# Designing a minibinder against a phage immunity repressor

The target is an immunity repressor from unclassified Caudoviricetes.

Target sequence: MSEYTSAEFDEARRILREAADLIETRGWARFMFETSEGEHCTLGAIRQSADGSIYETRKSAAATSLVAKELRDRGFKGDAERDYSWVTDDEYRREAENFDLVTDWNDADERAAEEVVRLLREAGRG

Starting binder: MSVLRFRLLNRRQYDHAAIIARSVSPDVVVVEDKDGNVEIEGASEDELWEIAREVRERLDVEDVEVERVR

Backbone model:
């Protein structure tokens, strides 16, 4: 729970605000990190803003954890059938839970781009 | 040295593949190309076979192989 420093969370919030701007200006995607047109899903935008790639790093993991926390606080549960017992390292398990929760939320049938931008900005305020 | 290769049929499972690999051997290098082909190196051959088993079990993959490379 406290594996990230205050400075790391400050950077994570900046990343989230940049991800919101990226989606707002370039477009939003479901089911994939980035389209050929430069649209991004929530995770894709976070990772692009953190490190310019689709791969998770410590920076993007911190930013994703803030979004996942906000979703949990709103009561979003994601796919209840996901099983993480095979992930024995606690930190890796939390990372998997976080990015799956964000992905499940992003890809939901009712999701709209403005909701994504709003979530990223709210999680990015602190 | 040995390398584990496979193709992800669902590119969104790259994160799961990376987690599997690092859970077995924390120092592995995991690389994916634009077509979903994944290459994992930097672990012992026994560790790569363990990763391969977990990848086959948990992910939507094809062409899973562990091979010696020069």
């Amino acid at each position: 729970m406290s594996e990230y420093t205050s400075a790391e969370f400050d950077e994570a919030r900046r990343i989230l605000r940049e991800a919101a701007d990226l989606i707002e200006t370039r477009g939003w995607a479901r089911f994939m990190f980035e389209t050929s047109e430069g649209e991004h899903c929530t995770l894709g935008a976070i990772r692009q803003s953190a490190d310019g790639s689709i791969y998770e790093t410590r920076k993007s993991a911190a930013a994703t954890s803030l979004v996942a926390k906000e979703l949990r606080d709103r009561g979003f549960k994601g796919d209840a059938e996901r099983d993480y017992s095979w992930v024995t390292d606690d930190e890796y398990r939390r990372e998997a839970e976080n990015f799956d929760l964000v992905t499940d939320w992003n890809d939901a049938d009712e999701r709209a781009a403005e909701e994504v931008v709003r979530l990223l900005r709210e999680a990015g305020r602190g | 040295m040995s390398v584990l290769r496979f193709r992800l049929l669902n590119r969104r499972q790259y994160d799961h593949a990376a987690i599997i690999a690092r859970s077995v051997s924390p120092d592995v290098v995991v690389v994916e190309d634009k077509d979903g082909n994944v290459e994992i190196e930097g672990a012992s051959e026994d560790e790569l076979w363990e990763i391969a088993r977990e990848v086959r079990e948990r992910l939507d993959v094809e062409d899973v192989e562990v091979e010696r490379v020069r």

Every structure and every change in binding described here comes from computation, not experiment.

Step 1. Problem: What does Asp15→Glu + Arg22→Leu do to the binder's first helix? Asp15 forms a salt bridge with the target's Arg47 and touches its Phe99, while Arg22 lies against its Tyr92. Solution: Predicted binding is reduced, and the binder has no reliable placement. Glutamate keeps the charge, so its extra length or the loss of Arg22 may be responsible.

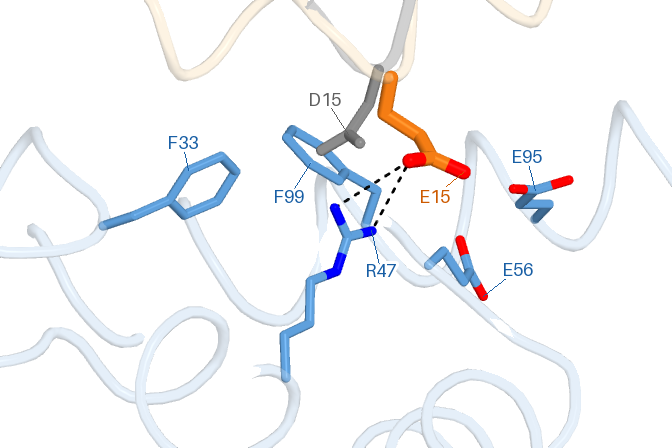
Asp15→Glu near Arg47 and Phe99, with the old side chain in gray, the new one in orange and target residues in blue. Throughout, dashed lines are the polar contacts of just the one model drawn; the description keeps to bonds found in a majority of the models.

Step 2. Problem: How does Arg12→Glu + Ile20→Asp fare in the same helix? Arg12 touches the target's Phe31 and pairs with its Asp107, and Ile20 rests on its Trp86. Solution: The pair is predicted to destabilize the complex, leaving its arrangement uncertain. Glu12 could repel Asp107, and Asp20 is probably a poor partner for an aromatic ring.

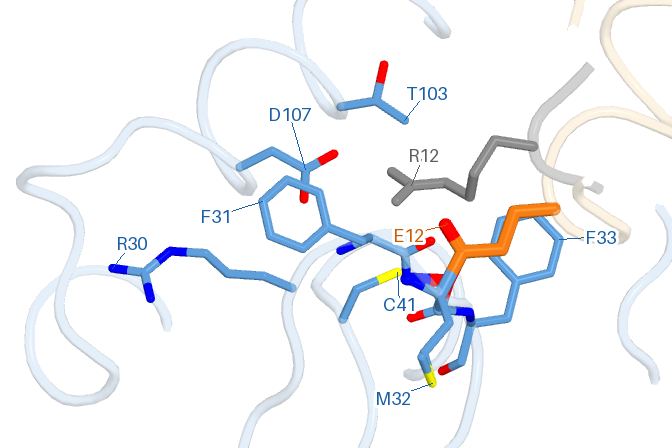
Arg12→Glu beside the target's Phe31 and Asp107.

Step 3. Problem: What comes of Tyr14→Val + Ile19→Phe, also in the first helix? Tyr14 meets the target's Tyr55, and Ile19 nestles among its Trp86, Val87, Tyr92 and Phe99. Solution: This is a predicted loss, with no trustworthy model of the complex. Valine may be too short, or phenylalanine too bulky for its hydrophobic pocket.

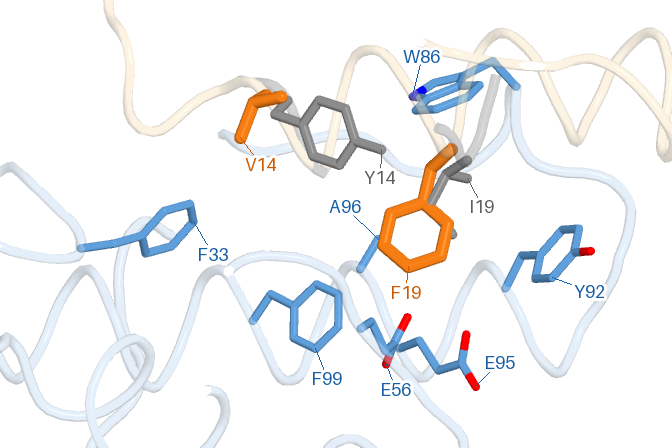
Tyr14→Val + Ile19→Phe with the target's Phe33, Trp86, Tyr92 and Phe99.

Step 4. Problem: What about Ile20→Arg + Ser23→Asp, one helical turn apart? Ile20 contacts the target's Trp86, and Ser23 only grazes its Val87 and Tyr92. Solution: The change is computed to be unfavorable, and no clear binding mode emerges. Both substitutions bring charge to a largely nonpolar patch, where shedding water is likely costly.

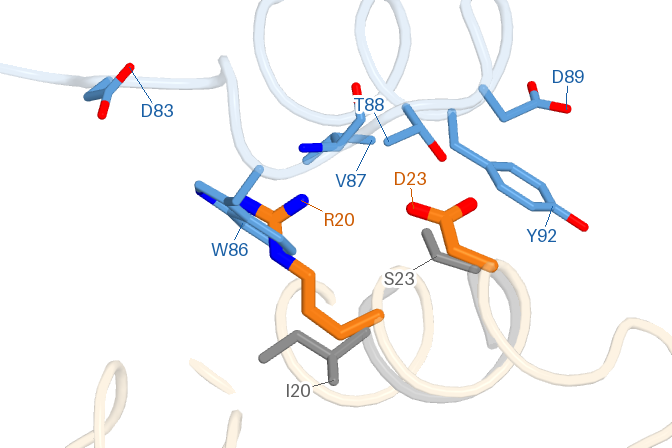
Ile20→Arg + Ser23→Asp, laid onto the earlier pose, near the target's Trp86, Val87 and Tyr92.

Step 5. Problem: What follows from Tyr14→Leu + Arg22→Ser? These helix residues lie against the target's Tyr55 and Tyr92, respectively. Solution: Predicted binding drops, and the binder's position becomes uncertain. Both replacements are smaller and may leave the target's rings less well covered.

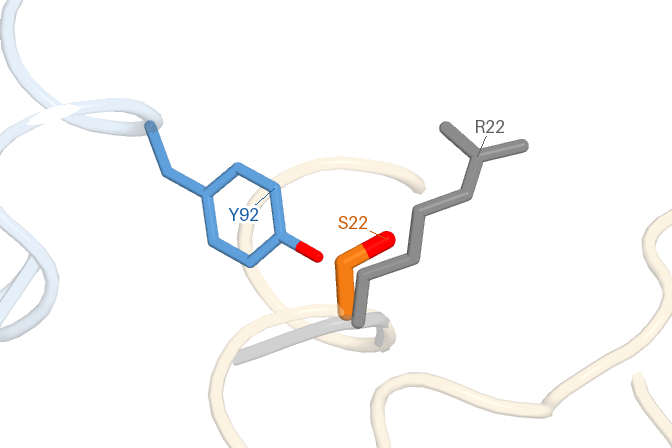
Arg22→Ser, laid onto the earlier pose, beside the target's Tyr92.

Step 6. Problem: How does the binder respond to Pro26→Asp + Glu32→Asp? Pro26, in a loop, brushes the target's Tyr92, and Glu32, on the second strand, brushes its Ile54. Solution: Predicted binding is essentially unchanged, so the starting design stays. Asp26 makes no lasting contact, Asp32 touches the target's Tyr55 and forms a backbone hydrogen bond with it, and binder Ile19 picks up the target's Ala96. These peripheral positions seem to tolerate aspartate.

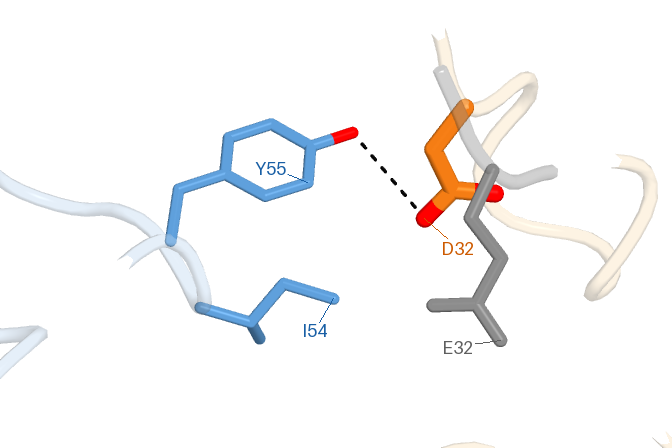
Glu32→Asp near the target's Ile54 and Tyr55.

Step 7. Problem: What is the effect of Arg22→Leu + Pro26→Gly? Helix residue Arg22 leans on the target's Tyr92, which loop residue Pro26 just reaches. Solution: The result is a predicted loss, without a dependable bound structure. Arginine's long side chain may suit the tyrosine ring better than leucine does, though glycine could also loosen the loop.

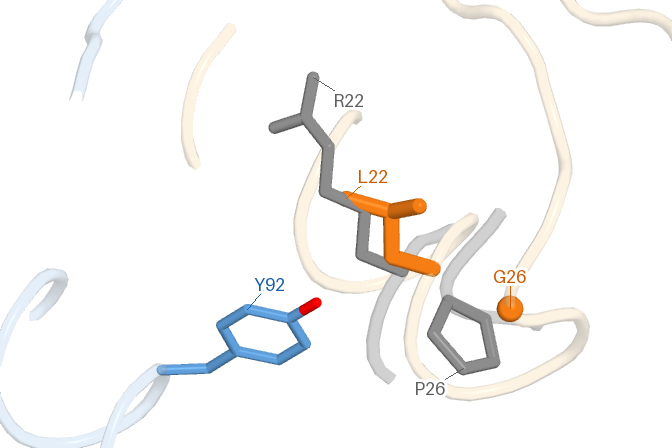
Arg22→Leu + Pro26→Gly around the target's Tyr92.

Step 8. Problem: Where does Arg12→Tyr + Asp15→Val lead? Helix residue Arg12 contacts the target's Phe31 and Asp107, and Asp15 its Arg47 and Phe99. Solution: These substitutions are predicted to destabilize the complex, and its geometry is unresolved. Neither new side chain can form a salt bridge, a plausible cost on a surface with charged partners.

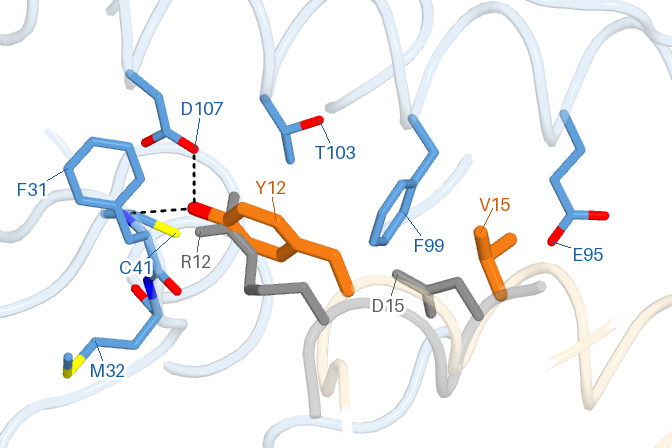
Arg12→Tyr + Asp15→Val near the target's Phe31, Phe99 and Asp107.

Step 9. Problem: What happens with Arg22→Phe + Ser23→Lys, late in the first helix? Arg22 rests on the target's Tyr92, and Ser23 skims that ring and Val87. Solution: Predicted binding is reduced, with no convincing placement. A rigid ring may fit position 22 poorly, or lysine's charge may be unwelcome beside the nonpolar patch.

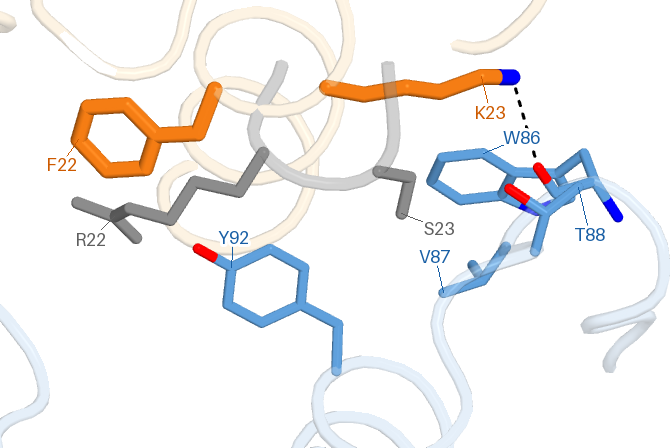
Arg22→Phe + Ser23→Lys with the target's Trp86, Val87 and Tyr92.

Step 10. Problem: How does the first helix take Gln13→Pro + Tyr14→Val? Gln13 has no persistent target contact, while Tyr14 touches the target's Tyr55. Solution: The pair is computed to be unfavorable, and the binder finds no definite seat. Proline lacks a backbone amide hydrogen and may distort the helix, while valine gives up an aromatic contact.

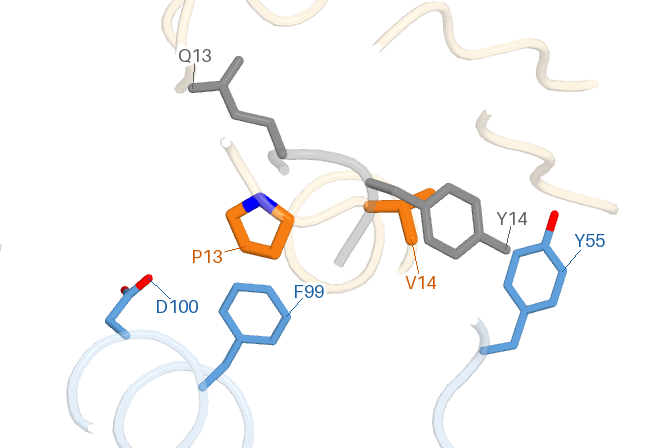
Gln13→Pro + Tyr14→Val near the target's Tyr55, Phe99 and Asp100.

Step 11. Problem: What do two tyrosines, Asp15→Tyr + Glu32→Tyr, do? Helix residue Asp15 engages the target's Arg47 and Phe99, and strand residue Glu32 grazes its Ile54. Solution: Predicted binding falls, and the model is too uncertain to read contacts from. Tyr15 cannot keep the salt bridge and may crowd the site, although Tyr32 could share the blame.

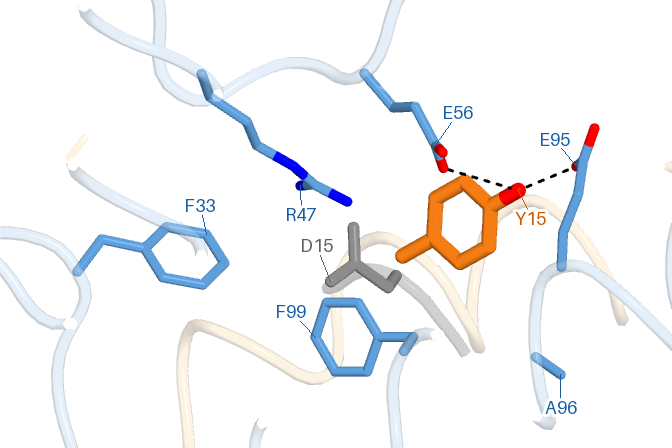
Asp15→Tyr among the target's Phe33, Arg47 and Phe99.

Step 12. Problem: And two valines, Ile19→Val + Glu32→Val? Helix residue Ile19 sits among the target's Trp86, Val87, Tyr92 and Phe99, while Glu32 lightly touches its Ile54. Solution: A loss is predicted, with the docking left in doubt. Valine is one carbon smaller than isoleucine and may underfill the pocket, but the strand substitution could also matter.

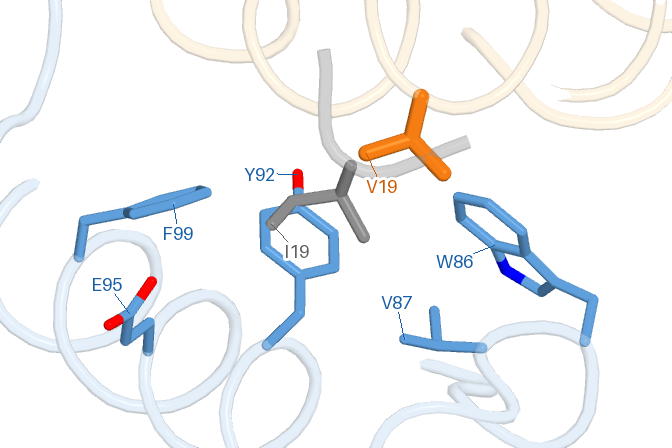
Ile19→Val with the target's Trp86, Val87, Tyr92 and Phe99.

Step 13. Problem: What does Tyr14→Glu + His16→Asp bring to the first helix? Tyr14 meets the target's Tyr55, and His16 lies against and hydrogen-bonds to its Asp100. Solution: The combination is predicted to destabilize the complex, and no credible arrangement appears. Asp16 would face a like charge, and Glu14 cannot supply a ring.

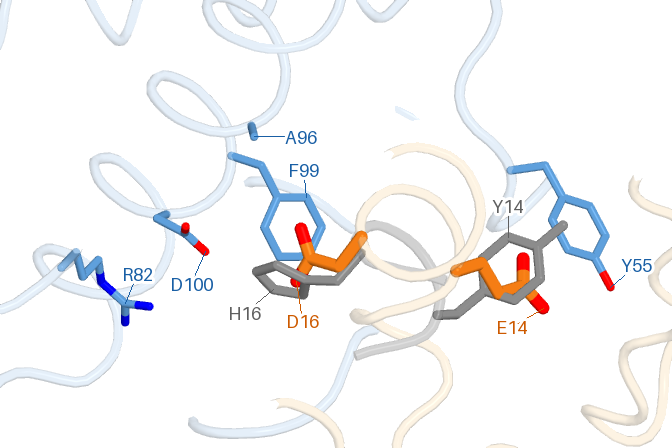
Tyr14→Glu + His16→Asp near the target's Tyr55 and Asp100.

Step 14. Problem: How does Arg11→Tyr + Ser23→Met fare at opposite ends of the first helix? Arg11 makes no lasting contact, and Ser23 only skims the target's Val87 and Tyr92. Solution: Predicted binding is greatly improved, and this becomes the best design so far. Tyr11 settles against the target's Phe31, Met32 and Phe33 and hydrogen-bonds to its Asp107, while Met23 covers its Trp86, Val87 and Tyr92. Binder Ile19 gains the target's Ala96, and Arg12 lets go of its Phe31. Two underused positions now bury hydrophobic surface, which probably anchors the helix, though their shares cannot be separated.

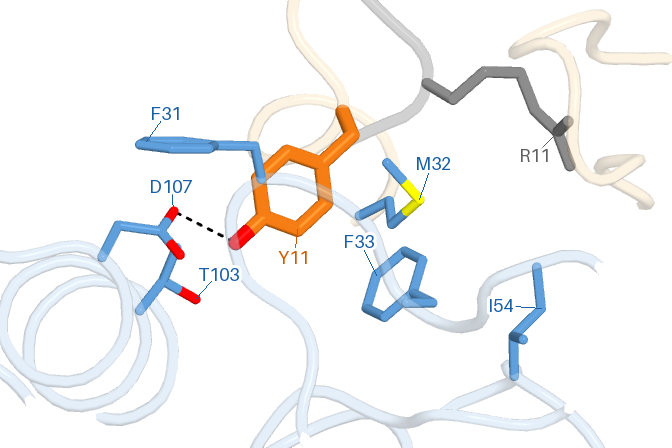
Arg11→Tyr beside the target's Phe31, Met32, Phe33 and Asp107.

Step 15. Problem: Building on that design, what does Tyr11→Phe + Ile20→Phe do? Tyr11 contacts the target's Phe31, Met32, Phe33 and Asp107, and Ile20 its Trp86. Solution: The predicted loss is large. Phe11 retains only Met32, Phe20 still meets Trp86, and binder His16 loses the target's Phe99. The hydroxyl's bond to Asp107 may hold the tyrosine ring in place, but added bulk at position 20 could also shift the helix.

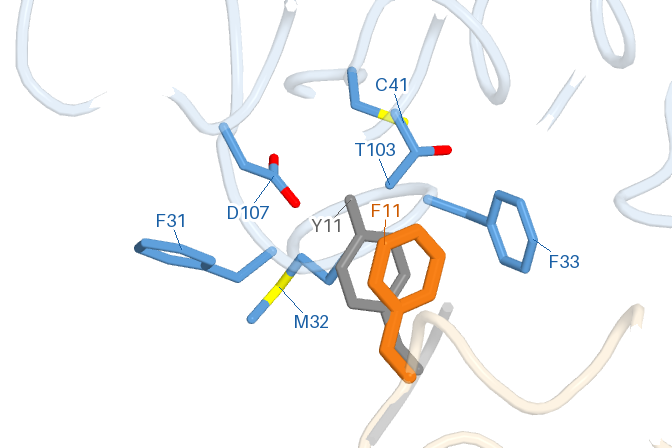
Tyr11→Phe near the target's Phe31, Met32, Phe33 and Asp107.

Step 16. Problem: What about Tyr11→Leu + Tyr14→Ile? Tyr11 spans the target's Phe31, Met32, Phe33 and Asp107, and Tyr14 now touches its Phe33, Ile54 and Tyr55. Solution: The exchange is computed to be unfavorable. Leu11 reaches the target's Phe31, Phe33 and Thr103 but lacks the hydrogen bond, and Ile14 keeps only Phe33. Other contacts reshuffle, with new salt bridges from binder Arg12 and Arg22 to the target's Asp100 and Glu95, but these apparently cannot make up for two tyrosines.

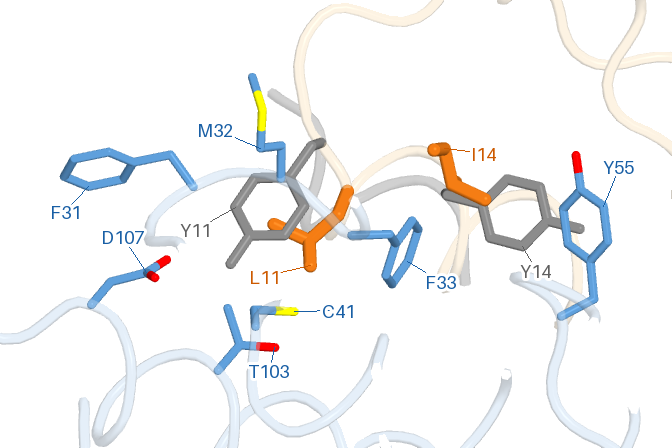
Tyr11→Leu + Tyr14→Ile with the target's Phe31, Phe33, Tyr55 and Asp107.

Step 17. Problem: What results from Ile19→Arg + Glu32→Asp? Ile19 here contacts the target's Trp86, Val87, Ala96 and Phe99, and Glu32 its Ile54. Solution: Predicted binding is sharply reduced. Arg19 pairs with the target's Glu56 and touches its Tyr92, Glu95 and Ala96, abandoning Trp86, Val87 and Phe99. Asp32 hydrogen-bonds to the target's Tyr55, and binder Asp15 ends up near the like-charged Glu56. Since Asp32 is tolerated in step 6, lost hydrophobic packing at position 19 is the likelier cause.

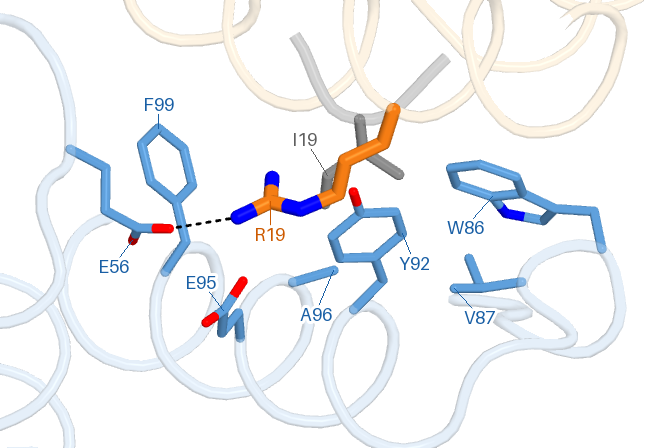
Ile19→Arg among the target's Glu56, Trp86, Tyr92 and Phe99.

Step 18. Problem: How does Asp15→Ala + Lys34→Glu turn out? Asp15 pairs with the target's Arg47 and touches its Phe99, while loop residue Lys34 has no regular partner. Solution: This is predicted to destabilize the complex. Ala15 keeps Phe99 but loses the salt bridge, and binder His16 and Ile19 slip off Phe99. Glu34 hydrogen-bonds to the backbone of the target's Ser36, and Arg22 pairs with its Glu95, yet neither compensates. With Glu, Val and Tyr also appearing at position 15 in predicted losses, aspartate's charge and short reach may both matter.

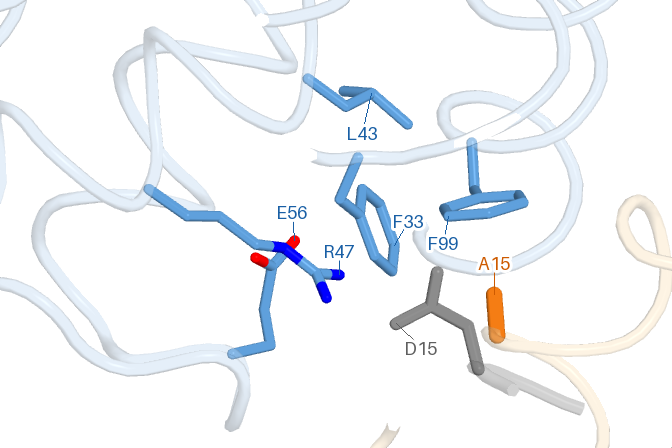
Asp15→Ala beside the target's Arg47 and Phe99.

Step 19. Problem: What does Asn10→Ser + Val30→Gln change? Asn10, in the loop before the first helix, has no stable target contact, and Val30, on the second strand, grazes the target's Tyr55. Solution: The pair gives a predicted gain and is carried forward. Ser10 remains unengaged, while Gln30 lies against Tyr55. Binder Arg22 gains a salt bridge to the target's Glu95, and Ile19 loses its Ala96. Glutamine's longer reach may help, though an indirect effect of Ser10 cannot be excluded.

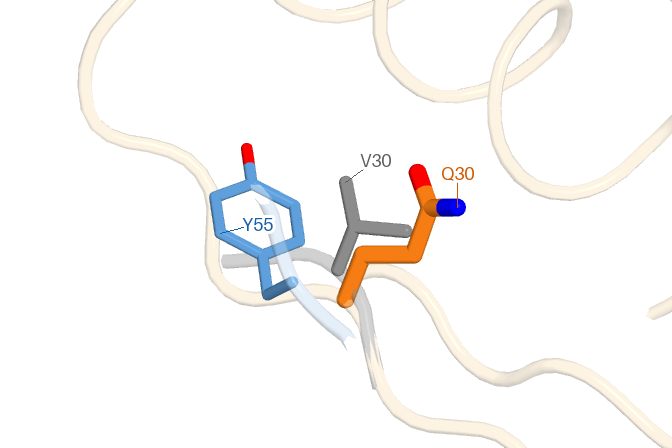
Val30→Gln beside the target's Tyr55.

The best design overall carries Asn10→Ser + Arg11→Tyr + Ser23→Met + Val30→Gln. Its predicted binding is far better than the starting binder's, and its interface is modelled with confidence.

Final binder: MSVLRFRLLSYRQYDHAAIIARMVSPDVVQVEDKDGNVEIEGASEDELWEIAREVRERLDVEDVEVERVR

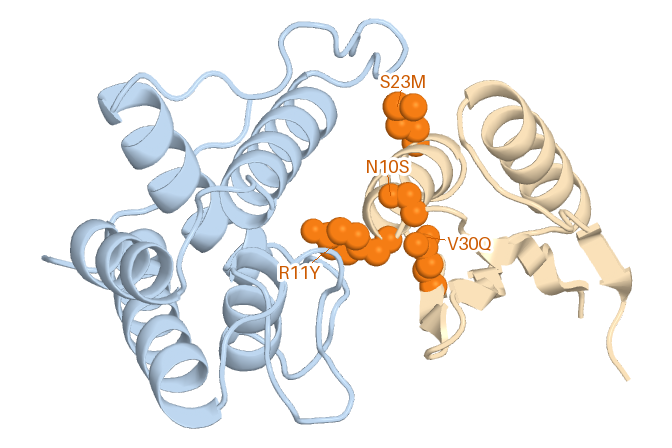
The final complex, with the target in pale blue, the binder in pale orange and side chains that differ from the start as orange spheres.

What does this target want from a binder? The predictions favor a helix with hydrophobic anchors at both ends, bearing in mind that every substitution is tested in a pair. At one end, Tyr11 covers the target's Phe31, Met32 and Phe33 and offers a hydroxyl to its Asp107, while Tyr14 meets its Phe33, Ile54 and Tyr55. At the other, Ile19, Ile20 and Met23 provide nonpolar, nonaromatic side chains for the patch formed by the target's Trp86, Val87, Tyr92 and Phe99.

The predictions also favor matched polar partners: binder Arg12 with the target's Asp104 and Asp107, Asp15 with its Arg47, His16 with its Asp100, and Arg22 with its Glu95 and Tyr92. Beyond the helix, Gln30 adds contact with the target's Tyr55, and Arg58 touches its Trp86. The changes to avoid, judging by the computed losses, are charges at binder positions 19, 20 and 23, acids at 12 and 16, a resized Ile19, proline within the helix, and replacement of Tyr11, Tyr14, Asp15 or Arg22.